The AIM24 family protein from Streptomyces poses a mixed chemical problem. Its site is a helix with exposed hydrophobic side chains, flanked by arginine-rich loops and a C-terminal tail, so a partner has to accommodate greasy surface, positive charge and open backbone together.

The target sequence is MAKTALSVHKQGDTYVVDGLGSPSGALKFGRGMRTGTVTMGGRALPIAATGRLRTRVTAGEDAILCLDGQGAFVPGSGAPVEWRTSRPRRGRYHAALVRGSDLIDFSLARSDGKSVQISVDGHWDQLELIALAGSFALLSRRRGDTYLKMAFAGIVSHGPH

The starting design, an 84-residue minibinder with three helices, is SDPEDQALWRAARDRLLEYRAALREIGEEDPEVRRLLRPTEGALTTAKYLIAGDDNLPMDPEDAGKDVAALARNLRAQFAEVNQ

Modelled complex:
Amino acid sequence: MAKTALSVHKQGDTYVVDGLGSPSGALKFGRGMRTGTVTMGGRALPIAATGRLRTRVTAGEDAILCLDGQGAFVPGSGAPVEWRTSRPRRGRYHAALVRGSDLIDFSLARSDGKSVQISVDGHWDQLELIALAGSFALLSRRRGDTYLKMAFAGIVSHGPH
Amino acid sequence: SDPEDQALWRAARDRLLEYRAALREIGEEDPEVRRLLRPTEGALTTAKYLIAGDDNLPMDPEDAGKDVAALARNLRAQFAEVNQ
Repeated sequence: MAKTALSVHKQGDTYVVDGLGSPSGALKFGRGMRTGTVTMGGRALPIAATGRLRTRVTAGEDAILCLDGQGAFVPGSGAPVEWRTSRPRRGRYHAALVRGSDLIDFSLARSDGKSVQISVDGHWDQLELIALAGSFALLSRRRGDTYLKMAFAGIVSHGPH
Repeated sequence: SDPEDQALWRAARDRLLEYRAALREIGEEDPEVRRLLRPTEGALTTAKYLIAGDDNLPMDPEDAGKDVAALARNLRAQFAEVNQ
């Protein structure tokens, strides 16, 4: 099975998938990039990051997709999936969705990079939704980390004497 | 973890320790000192979790960052009168 390269990039006030034949969806972020909306086929799905480091992502009111290290699921998968995340390395965030030998890798620059790079191995139902949700997870995590870094840089910049 | 981030967290912890010591030297009878010590301890706790690589931050990272940013402004104001 040949690997497919995708990216999710900002287009105006939304994020869209590049590398699919006929993409129809978009991601729009809400406050603090903690929440958002995925539109697809004229329908809107809420998406949110929850937990202490924004480590759990759910899409849909009844959570048709969940990206969480303690248990993940995506539409149309009959086999168990695993959502793997790690702390940023070499200037990039990384995450993977794993199903046996099938894999989707997500990568995002820690700095002002505009797009999430995605490598897909295997067949995945609703791949556009998965691409937008995994990208939401990394972009939301980067937003929180950036606020922390800027704030602590402000502490370091001055002193009591 | 990223060495650049670790350097930042540790530098911030050290600076916050300096601020805490300076606030204690002024004295806790000063209302501005009392107002600043609790957030300074909170920021030290956040730095501790970041240094340890612990994913158990007590609050959302953007909210923690906003609290630290507000503290940075208030500490700067408290200690700025020496210049010029």

All structures here are computed, and every effect on binding is a prediction from the modelled interface, not a measurement. Each variant is built on and compared with the template, the best design so far.

The first substitution is V68K, in helix 3 of the binder, where valine rests against target A151, F152 and I155. The variant ranks far worse, and the calculation cannot place it reliably on the target. The likely cause is the cost of burying a charge in a nonpolar patch.

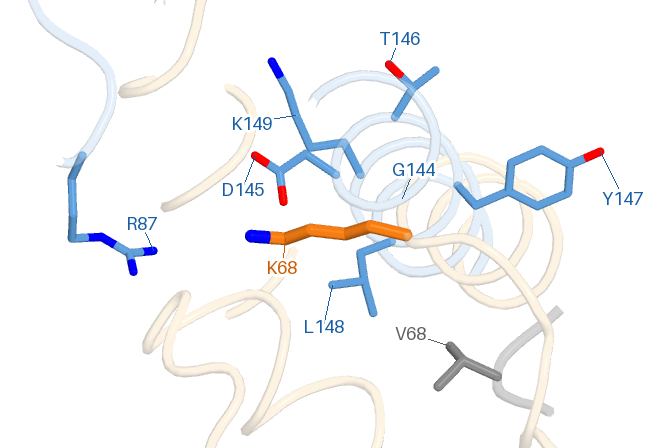
V68K laid onto the earlier pose, with the old side chain gray, the new one orange and target residues, including Y147, L148 and K149, blue. Here and below, any dashes link polar atoms that lie close in one sampled model; the discussion ignores those that don't recur across predictions.

A69H changes the neighboring alanine, which only grazes target A151. The prediction is essentially unchanged, so the starting design remains the template. Histidine also just brushes A151, suggesting a rim position with room to spare but little to grip.

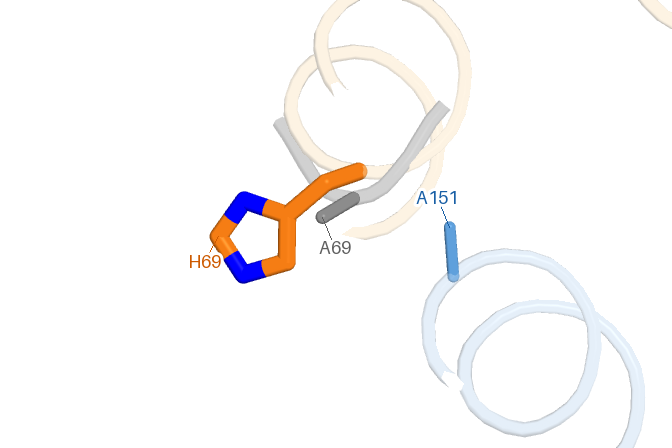
A69H beside target A151.

V68I adds one carbon to the valine that lies on target A151, F152 and I155. This variant comes out ahead in the prediction and becomes the template. Isoleucine meets the same three residues and probably fills the space between them more fully, while staying nonpolar as lysine does not.

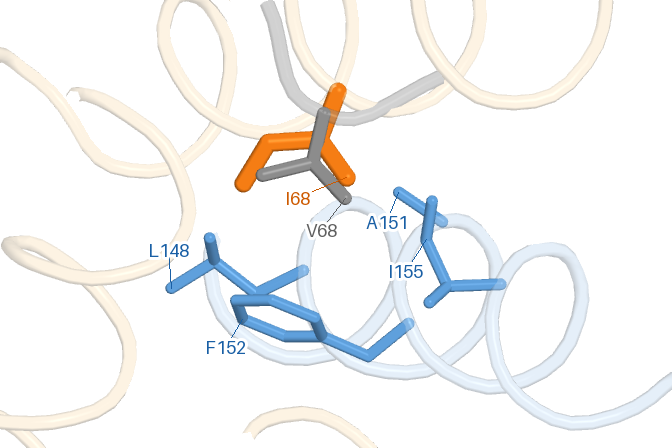
V68I among target L148, A151, F152 and I155.

In helix 1, R15Y replaces an arginine that lies along target I155, H158 and G159 and hydrogen-bonds to the backbone of V156 and H158. The calculation strongly disfavors it. Tyrosine touches target G159 and P160 but makes neither bond, and binder Y19 loses its own bonds to the tail. Arginine's reach and multiple donors seem to organize this whole segment.

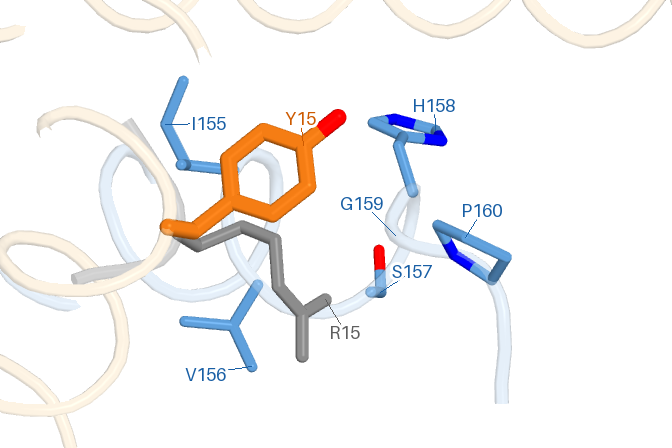
R15Y with target residues I155 through P160.

W9I, earlier in the same helix, alters a tryptophan that spans target L148, K149 and F152. It is predicted to impair binding severely. Isoleucine scarcely reaches F152, and binder L8 loses its contact with that ring. Hydrophobic character alone is apparently insufficient where a broad indole can cover three residues.

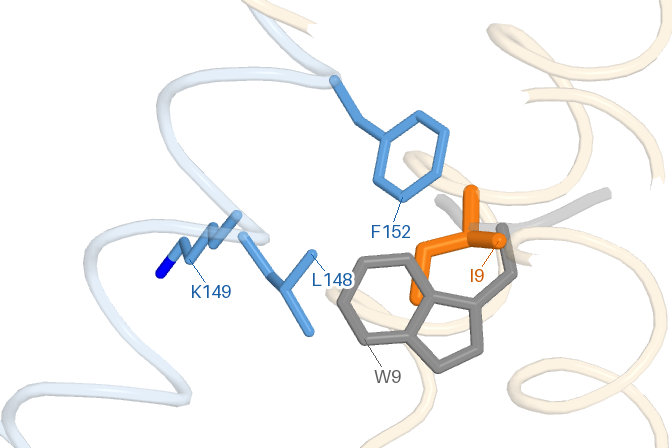
W9I facing target L148, K149 and F152.

Y19F removes the hydroxyl from a helix 1 tyrosine that hydrogen-bonds to the backbone of target H158 and G159 and leans on G159 and P160. The variant ranks worse. Phenylalanine keeps no consistent contact with the target, and binder E18 and A22 both come away from target P160. The hydroxyl probably holds the tail where the surrounding packing can form.

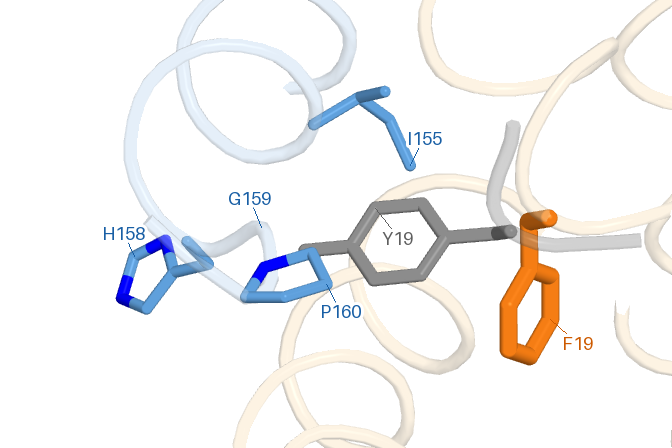
Y19F near target I155, H158, G159 and P160.

L8T puts a smaller, more polar residue in place of a helix 1 leucine that sits against target K149 and F152. It comes out behind in the prediction. Threonine merely skims these residues and their neighbors, and a new salt bridge from binder E4 to target K149 appears not to repay the lost packing.

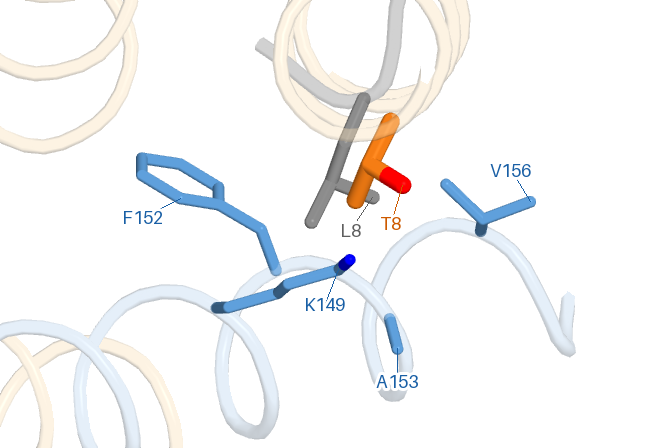
L8T with target K149, F152, A153 and V156.

L57Q lies in the binder loop between helices 2 and 3. In the template, this leucine contacts target R52 and L53 and makes a backbone hydrogen bond to R52. The substitution is disfavored by the calculation. Glutamine retains only the packing against R52, while binder D55 and N56 also lose contacts with that target loop. Leucine plausibly keeps the two loops together through its nonpolar contact with L53.

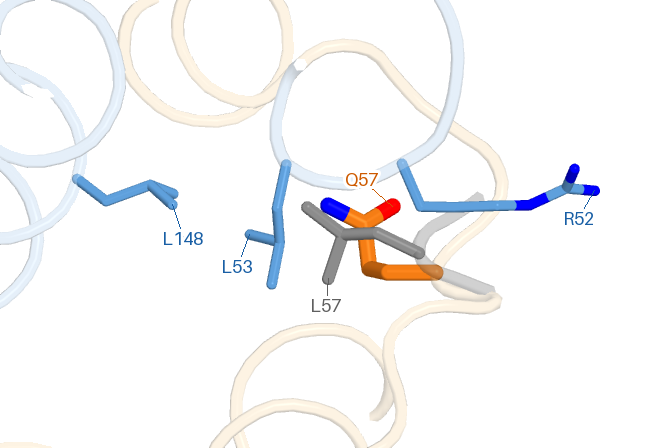
L57Q near target R52, L53 and L148.

L57A trims the same leucine, the partner of target R52 and L53, to a methyl group. This variant ranks far worse than the template. Alanine hardly reaches R52, the same neighboring loop contacts disappear, and binder P61 also parts from target L148. Together, the two substitutions suggest that glutamine's length preserves some of leucine's role, whereas alanine preserves very little.

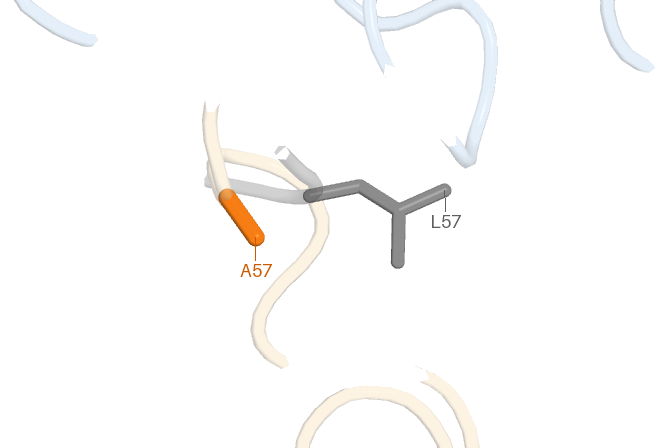
L57A, with the earlier binder laid onto the variant's pose.

Back in helix 1, L16K exchanges a leucine that touches target I155 for lysine. The variant falls far behind in the prediction and has no dependable bound arrangement. There are thus no new contacts to interpret, but a charge is probably hard to accommodate beside I155 and may also disturb the packing of the binder's helices.

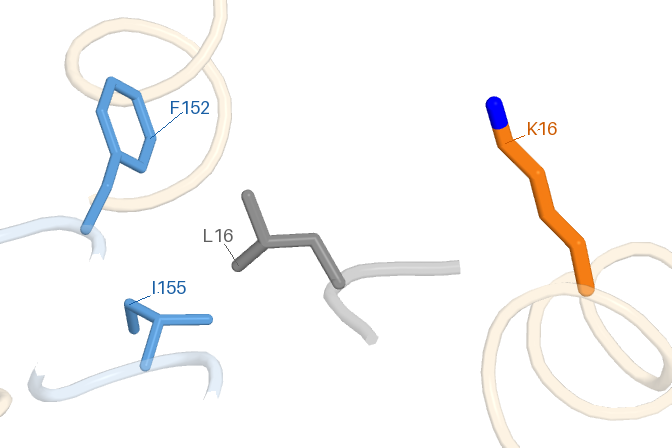
L16K laid onto the earlier pose, beside target F152 and I155.

G65A adds a methyl group to a helix 3 glycine that has only glancing contact with target Y147, L148 and A151. It is predicted to improve binding and joins V68I in the template. Alanine now sits against Y147 and L148. It likely fills a small gap, and its greater helix propensity may help too. Contacts also appear at the binder's distant N-terminus, though their contribution is unclear.

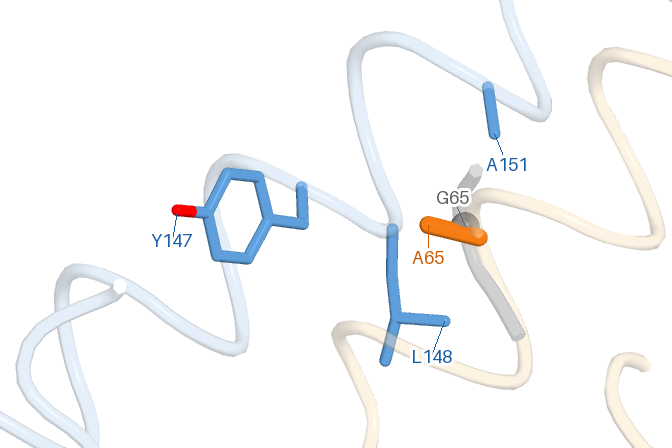
G65A opposite target Y147, L148 and A151.

E18Y introduces a ring where a helix 1 glutamate rests on target P160. It ranks worse than the new template. Tyrosine still meets P160, but binder Y19 and A22 no longer do, and Y19 also loses its packing against target G159. The added ring seems to compete with its neighbors for the same small surface.

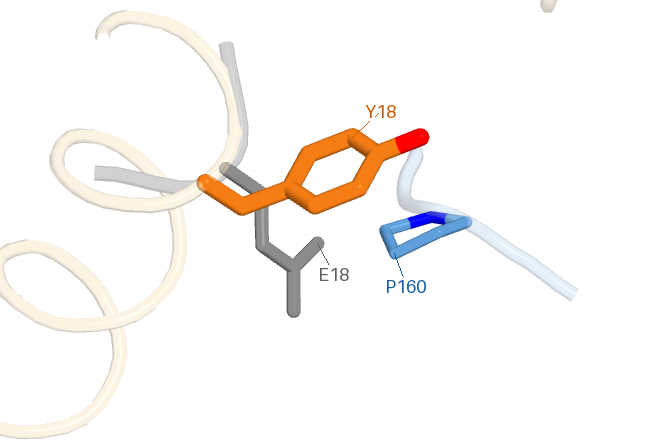
E18Y beside target P160.

D5S removes a charge near the start of helix 1, where aspartate forms salt bridges with target R110 and K149. The calculation disfavors the change. Serine manages a hydrogen bond to K149, and binder D2 loses its backbone bond to target P88. A neutral hydroxyl is presumably a poor replacement for a carboxylate between two positive groups.

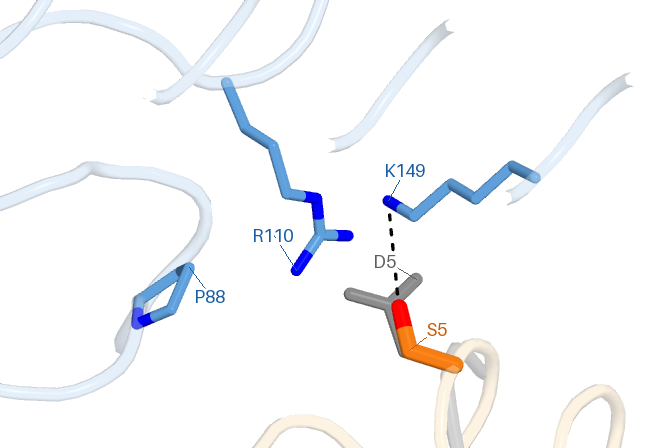
D5S with target P88, R110 and K149.

In helix 2, L50W enlarges a leucine that lies against target L148 and F152. The predicted result is a large loss in binding. Tryptophan keeps L148 and reaches target L53 and D145, but gives up F152. The indole is probably too large for the leucine's space, so its new contacts come at the expense of a central one.

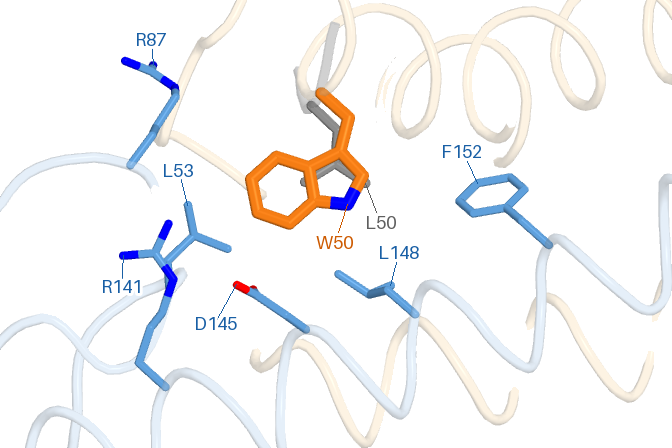
L50W among target residues including L53, D145, L148 and F152.

L75F changes a helix 3 leucine that only brushes target I155. It comes out far behind in the prediction. Phenylalanine does engage target I155 and H158, but binder R15 loses I155, and binder Y19 loses its bond to H158 and its packing against G159. The ring likely crowds an arrangement worth more than the contacts it adds.

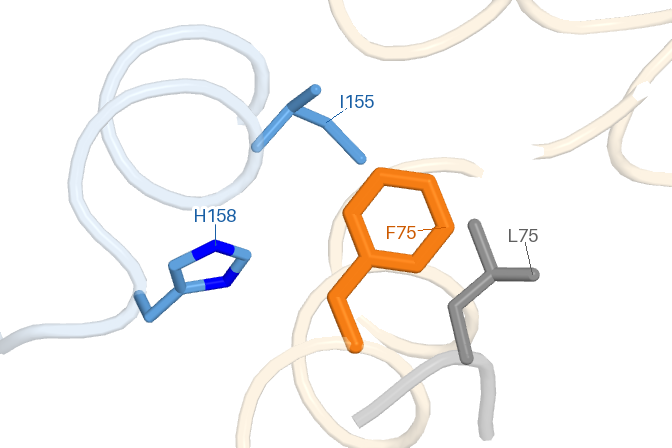
L75F next to target I155 and H158.

The best design overall is G65A/V68I, which ranks far better than the start and has a confidently predicted interface. Its sequence is SDPEDQALWRAARDRLLEYRAALREIGEEDPEVRRLLRPTEGALTTAKYLIAGDDNLPMDPEDAAKDIAALARNLRAQFAEVNQ

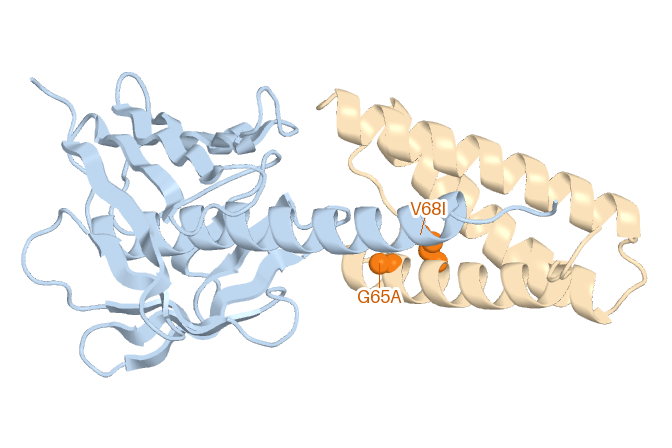
The whole final complex, with the target pale blue, the binder pale orange and the G65A/V68I side chains as orange spheres.

The predictions favor a binder that fits closely over target Y147, L148, A151, F152 and I155. On the binder, that means a broad aromatic at W9, leucines at 8, 16 and 50, and modest nonpolar additions at A65 and I68, with L57 covering the adjacent target loop. Around this center, they favor specific polar groups: binder R15 and the Y19 hydroxyl for the backbone of the target's tail, and a carboxylate at binder D5 for target R110 and K149. They argue against putting lysine in the hydrophobic patch, shortening side chains that already pack there or on the loop, and adding large rings at binder positions 18, 50 or 75, where extra bulk appears to displace existing contacts.